Mutating a minibinder against a dienelactone hydrolase domain

The target is a dienelactone hydrolase domain-containing protein from Chloroflexota.

Target sequence: MTRRVDVEFKDVRLMGYLAEPDGEPKAGIIVIQEWWGLTPDIEEIADRYAAEGFLAWAPDVYHGESTDEPDEARKLAMSMERDVAAIEIDAAIRYMKEERGIGRVGCVGYCMGGGLTLATAIRPTSNVDAVHVYYGGGMPPSEQISQISAPVLGSYGALDEGIPEEQVNMLRSTLTAAGVSNDITLYEGAEHSFFNDTRPSFHPEAAGDSWEKSVAWFSKYLS

Starting binder sequence: MRRLSSEARELRELLFEMQFFMMIIWDDFVNSPDADSEEGKEIRKIFKEIRQRVWDAYVKLDQ

Predicted structure:
């Protein structure tokens, strides 16, 4: 039986990968892809959260497209309508709460998905309850960061040349000044995409620590 | 609290989007064979300078 899902919920297409835990889900988690598409490694992450007792949903923000070719990935990322992705993510949270009876729903994302996760935390209409951002570039305006009510876990590589350390430090300080519960880590020796074990940048120690923190974070704030 | 004009907010949004896409494109480049060449090392240096200027401009609008 396939775990890929393609349904309509309140006039929004919900296309993605659903990972179900054994027994009753303790909460829901949205897992947001990198710029490659909804790839097997993202599906495996959803399965890992399901093994921890969460109902996990990885939305397909490219609607069936995926690639291992950088030129195609760039085209997909640049053509993705961020407003459409936001509608789909928010609809997935509502689907979990309304159709699946899930009390609380978190969101985690990687690279491109890290940025979309932070954007979800900013949107009051998302109703997200906790987030974990992996190496998401582009810090939103400080006044928008100050509107976040969900606790924010952040995992960044200290060697990530695409995301300046001062941006990570400003995120932490802005969240703290706004009274938003946060835990922002710069992992020494880790590059961009340190969690993706299909790439040379994989950093086992940072990936392991950030995973343990992720599960603890969601167990704490989604219960 | 200082209120930005609509034009300044649009510019800040552009600088935010630039940061987002620069991160995505950078991930592609550093994992390519070209990143290790002499030309690739020079591009890396230039990219970091551009990234820093985008960030500096963004921060000035976000103050």
């Amino acid at each position: 039986m396939t775990r890929r899902v393609d349904v309509e919920f309140k006039d929004v297409r919900l296309m993605g990968y659903l990972a179900e835990p054994d027994g009753e889900p303790k909460a829901g988690i949205i897992v947001i892809q990198e710029w490659w598409g909804l790839t097997p490694d993202i599906e495996e992450i959803a399965d890992r959260y399901a093994a921890e007792g969460f109902l996990a949903w990885a939305p397909d923000v490219y609607h069936g497209e995926s690639t291992d070719e950088p030129d195609e990935a760039r085209k997909l990322a640049m053509s993705m309508e961020r407003d459409v992705a936001a509608i789909e993510i928010d609809a997935a949270i509502r689907y979990m709460k309304e159709e699946r009876g899930i009390g609380r729903v978190g969101c985690v994302g990687y690279c491109m998905g890290g940025g979309l996760t932070l954007a979800t935390a900013i949107r009051p209409t998302s109703n997200v309850d906790a987030v974990h951002v992996y190496y998401g570039g582009g810090m939103p305006p400080s006044e928008q960061i100050s509107q976040i009510s969900a606790p924010v876990l952040g995992s960044y590589g200290a060697l990530d040349e695409g995301i300046p350390e001062e941006q990570v430090n400003m995120l932490r300080s802005t969240l703290t000044a706004a009274g938003v519960s946060n835990d922002i880590t710069l992992y020494e020796g880790a590059e961009h995409s340190f969690f993706n074990d299909t790439r040379p940048s994989f950093h086992p120690e940072a990936a392991g620590d950030s995973w343990e923190k992720s599960v603890a974070w969601f167990s704490k704030y989604l219960s | 609290m200082r209120r930005l004009s609509s034009e300044a907010r649009e510019l800040r949004e552009l600088l935010f989007e630039m940061q987002f896409f620069m991160m995505i494109i950078w991930d592609d480049f550093v994992n390519s064979p070209d990143a290790d060449s002499e030309e690739g090392k020079e591009i890396r240096k230039i990219f970091k300078e551009i990234r820093q200027r985008v960030w500096d401009a963004y921060v000035k609008l976000d103050q």

Every structure and binding verdict here comes from computation rather than experiment.

Problem. Is the Phe16Trp mutant, altered in the binder's first helix, predicted to outperform the starting sequence?

Solution. No, they perform alike. Phe16 rests on target Gly138, Met139 and Pro140. The larger tryptophan also reaches target Ile122 and Pro141, to no apparent benefit, so the start remains the parent sequence.

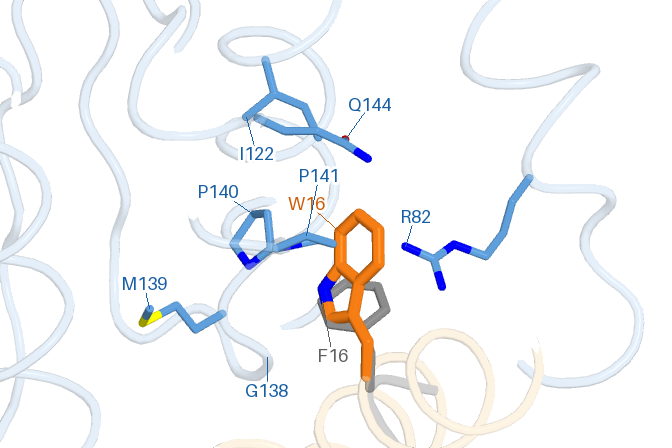
Phe16Trp near target Gly138, Met139 and Pro140, with the old side chain gray, the new one orange and target residues blue. In every panel, a dashed line is a polar contact in that particular model; only those that persist from model to model count as bonds in the text.

Problem. Where does Trp55Ile, in the second helix, stand against the parent sequence in predicted binding?

Solution. Behind it. Trp55 covers target Met139, Glu166, Gln167 and Met170 and hydrogen-bonds to Glu166. The mutant cannot be docked with confidence; isoleucine is probably too small to replace that broad ring.

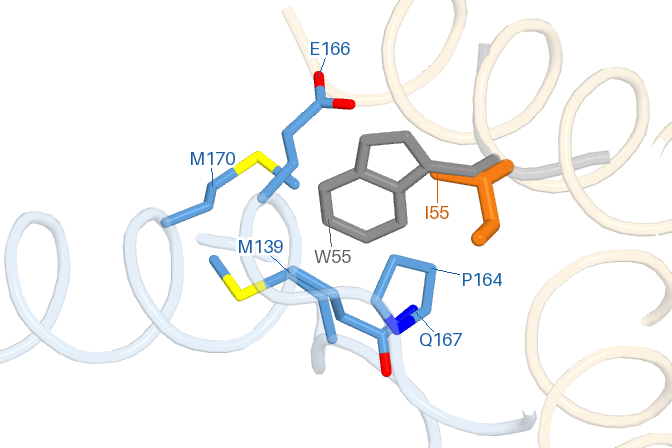
Trp55Ile beside target Met139, Glu166, Gln167 and Met170.

Problem. Does Arg44Glu, in the second helix, do anything to modelled binding?

Solution. Yes, it weakens it. Arg44 forms a salt bridge with target Glu161, whereas glutamate finds no lasting partner. Reversing the charge plausibly turns attraction into repulsion.

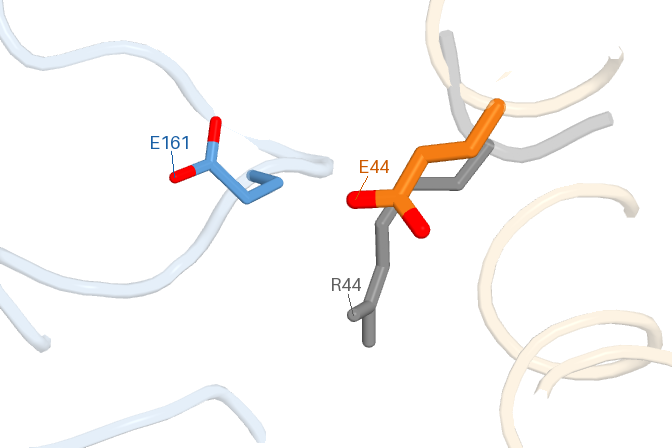
Arg44Glu with target Glu161.

Problem. Up, down or flat: predicted binding after Phe20Val, in the first helix?

Solution. Flat. Phe20 lies against target Arg82 and Met112, while valine only grazes target Gly137 and Gly138. The ring seems dispensable, but the parent sequence stays.

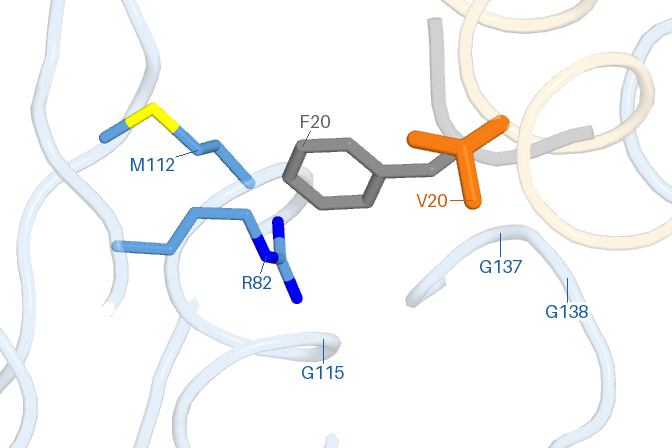
Phe20Val among target Arg82, Met112, Gly137 and Gly138.

Problem. Is the first-helix mutant Ile24Met expected to beat the parent sequence?

Solution. No, they are comparable. Ile24 touches target Trp35, and the longer methionine extends to target Ala77 and Met112 too. There is evidently room here, though this flexible chain gains little from it and is not kept.

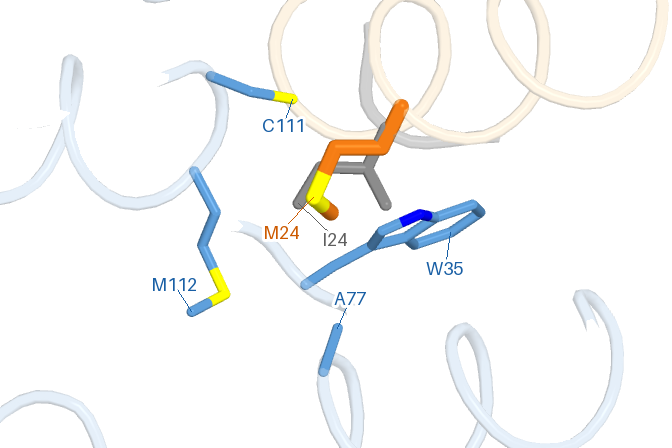
Ile24Met near target Trp35, Ala77 and Met112.

Problem. Where do the predictions place Phe47Leu with Asp62Gln, both in the second helix?

Solution. Behind the parent sequence. Phe47 brushes target Glu161 and Gly162, and leucine loses even that. Gln62 gains packing against target Met139 and Met170 but gives up the aspartate's hydrogen bonds to target Ser142. Either mutation could be responsible.

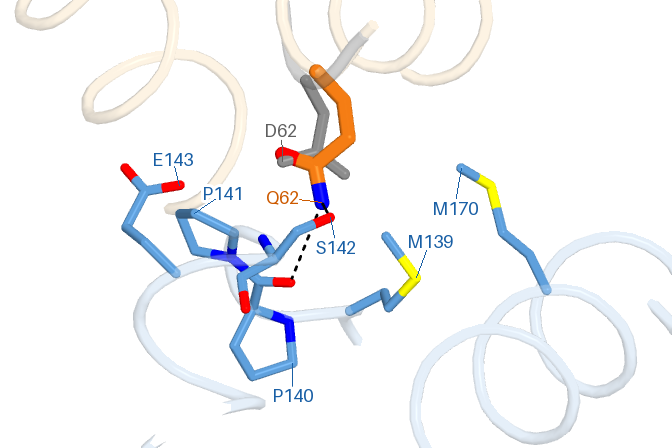
Asp62Gln near target Met139, Pro141, Ser142 and Met170.

Problem. Does Gln19His with Phe20Tyr, neighbours in the first helix, affect computed binding?

Solution. Yes, it weakens it greatly. In the parent sequence, Gln19 lies on target Gly138 and Phe20 on target Arg82 and Met112. The mutant has no reliable pose. A new ring and an added hydroxyl may crowd this surface, but their effects cannot be separated.

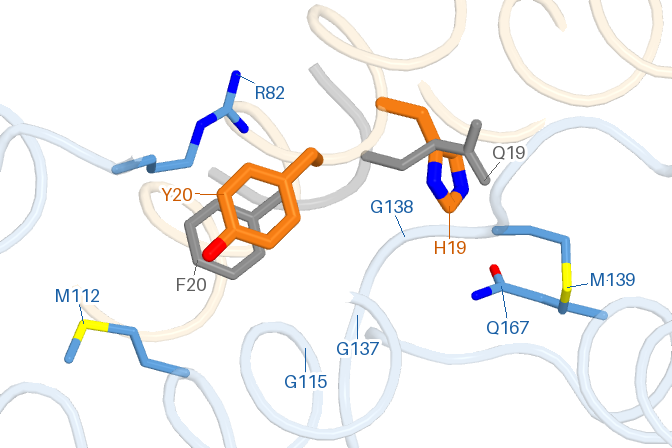
Gln19His and Phe20Tyr near target Arg82, Met112 and Gly138.

Problem. Up, down or flat: modelled binding after Met23Gln with Asp28Ser, in the first helix?

Solution. Flat. Met23 nestles among target Cys111, Gly136, Gly137, Ile163 and His192, whereas the polar glutamine touches only target Gly162. Ser28 keeps the aspartate's contact with target Trp35 and trades target Pro70 for a hydrogen bond to target Arg74. Loss and gain may cancel; neither mutation is kept.

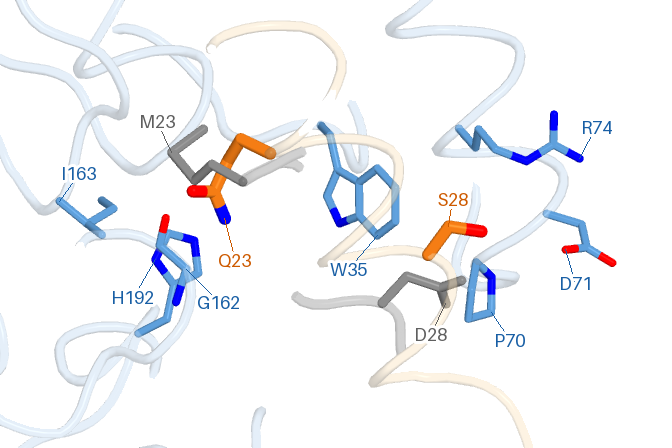
Met23Gln and Asp28Ser near target Trp35, Arg74, Gly162 and His192.

Problem. Is Asp62Glu, at the end of the second helix, predicted to outperform the parent sequence?

Solution. Yes, and it becomes the new parent sequence. Like aspartate, glutamate touches target Pro141, hydrogen-bonds to the backbone of target Ser142 and sits near the like-charged target Glu143. These contacts do not explain the gain. Perhaps the longer chain lets the binder settle differently, since its Trp26 now hydrogen-bonds to target Glu191.

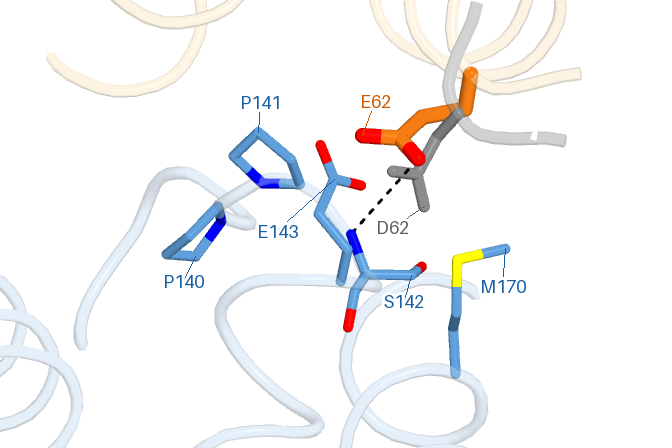
Asp62Glu beside target Pro141, Ser142 and Glu143.

Problem. Where does Trp26Asp with Asp28Ala, in the first helix, stand in predicted binding?

Solution. Far behind the parent sequence, with no dependable pose. Trp26 had covered target Glu161 and Gly162 and bonded to target Glu191, while Asp28 had touched target Trp35 and Pro70. Swapping a large ring for an acid among acids is a likely cause, although the alanine may contribute.

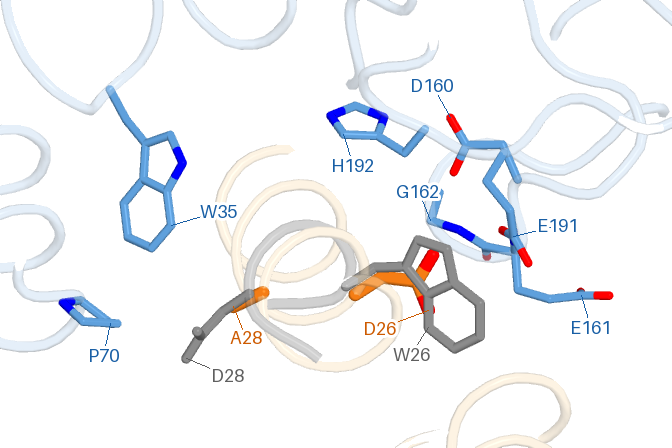
Trp26Asp and Asp28Ala, overlaid on the parent's pose, near target Trp35, Pro70, Glu161 and Glu191.

Problem. Does Gln52Asp, in the second helix, change expected binding at all?

Solution. Yes, it weakens it sharply. Gln52 hydrogen-bonds to target Glu166. Aspartate is shorter, cannot donate that bond and makes no stable contact; its charge probably repels the glutamate too.

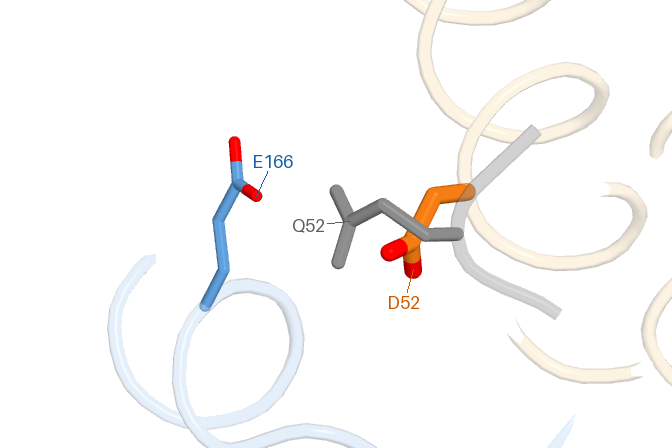
Gln52Asp with target Glu166.

Problem. Up, down or flat: computed binding after Met1Arg, at the binder's tip, with Ile24Phe in the first helix?

Solution. Up, and both mutations enter the parent sequence. Residue 1 has no persistent target contact before or after. Where isoleucine touched only target Trp35, Phe24 also meets target Ala77, Cys111 and Met112. A rigid ring may fill this hydrophobic space better than methionine did, though neither mutation is tested alone.

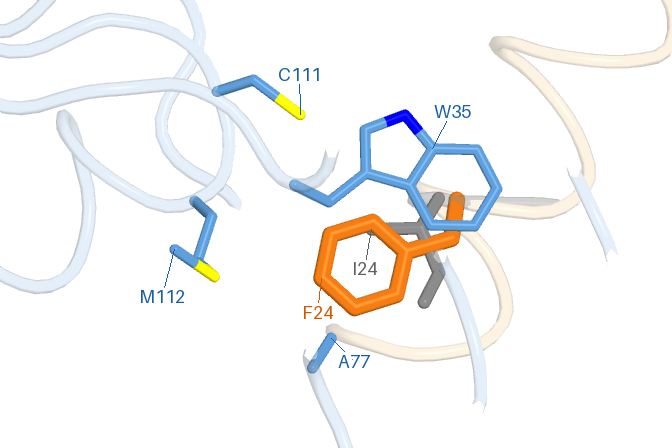
Ile24Phe among target Trp35, Ala77, Cys111 and Met112.

Problem. Is the first-helix mutant Phe20Leu modelled to bind better than the parent sequence?

Solution. Yes, and it is carried forward. Phe20 by now lies against target Arg82, Gly115 and Gly137; leucine keeps only Gly137. A medium-sized side chain may fit more easily beside the binder's new Phe24 while reaching farther than valine, although valine was tried in an earlier parent.

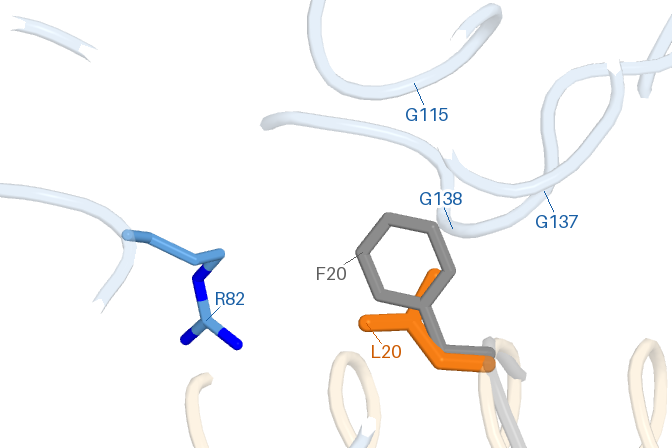
Phe20Leu near target Arg82, Gly115 and Gly137.

Problem. Where do the predictions put Phe21Leu, in the first helix, with Trp55Phe in the second?

Solution. Level with the parent sequence, which stays. Leu21 touches target Arg74 just as phenylalanine did. Phe55 loses the hydrogen bond to target Glu166 but preserves the packing on target Met139, Glu166, Gln167 and Met170. Recalling isoleucine, we can infer that the ring matters more than the bond.

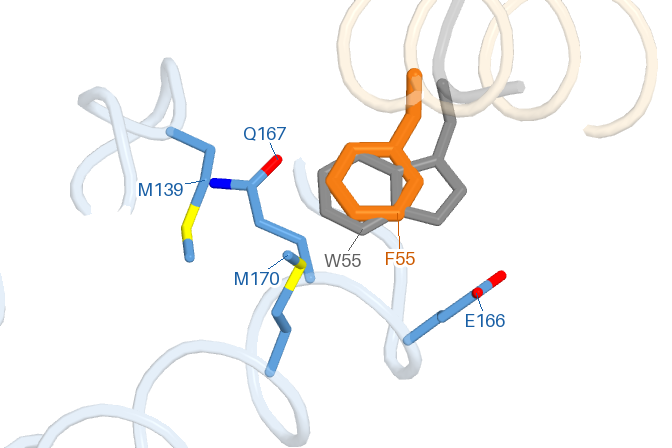
Trp55Phe against target Met139, Glu166, Gln167 and Met170.

Problem. Does Trp55Phe paired with first-helix Glu17Asp do anything to predicted binding?

Solution. Not really, and neither is kept. Glu17 only skims target Met78 and Arg82, while aspartate forms a salt bridge with Arg82. Phe55 again lacks the hydrogen bond, and here also loses target Met139. The changes may offset each other, or each may matter little.

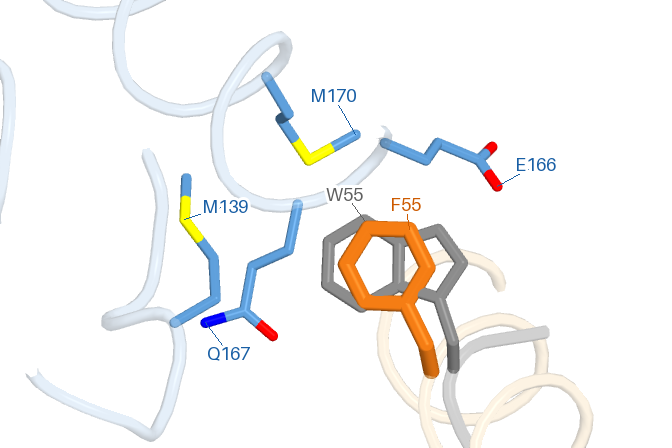
Trp55Phe with target Met139, Glu166, Gln167 and Met170.

Problem. Up, down or flat: expected binding after Lys48Arg, in the second helix?

Solution. Flat, so lysine stays. Both side chains touch target Glu161, and arginine adds a salt bridge. The binder's Arg51 already pairs with that glutamate, which may leave little to gain.

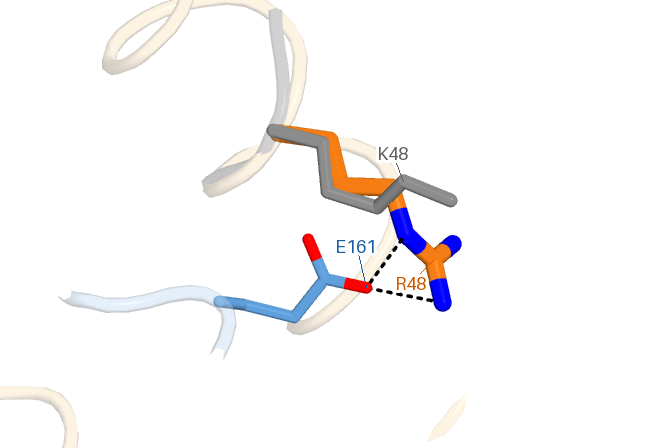
Lys48Arg with target Glu161.

The best design carries Met1Arg, Phe20Leu, Ile24Phe and Asp62Glu. It is predicted to bind far better than the start, with a confidently modelled interface.

Final binder sequence: RRRLSSEARELRELLFEMQLFMMFIWDDFVNSPDADSEEGKEIRKIFKEIRQRVWDAYVKLEQ

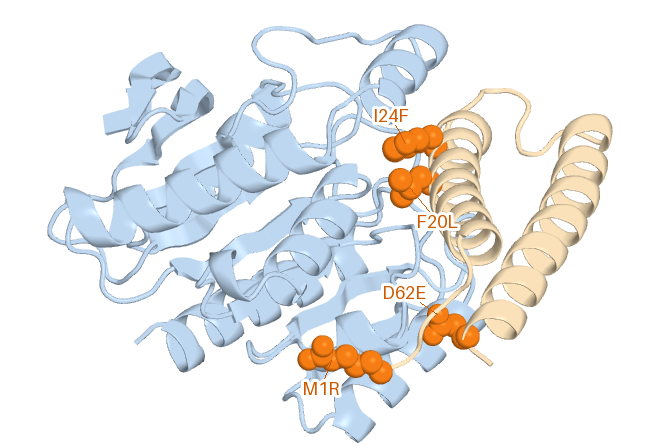
The final complex, with the target pale blue, the binder pale orange and side chains that differ from the start as orange spheres.

What, then, does this target want? The predictions favor well-fitted hydrophobic side chains on the binder's first helix: phenylalanine at 24, against target Trp35 and Met112, and leucine at 20, over target Gly137. On the second helix they favor an aromatic ring at 55, across target Gln167 and Met170, and glutamate at 62, beside target Ser142.

Facing the target's acidic Glu161, Glu166 and Glu191, they favor hydrogen-bond donors and positive charge, as in the binder's Trp26, Arg44, Arg51 and Gln52. They disfavor acids at 44, 52 and probably 26, isoleucine at 55, and the pairing of His19 with Tyr20. Extra contacts alone, as with Trp16, Met24 or Arg48, bring no clear predicted gain.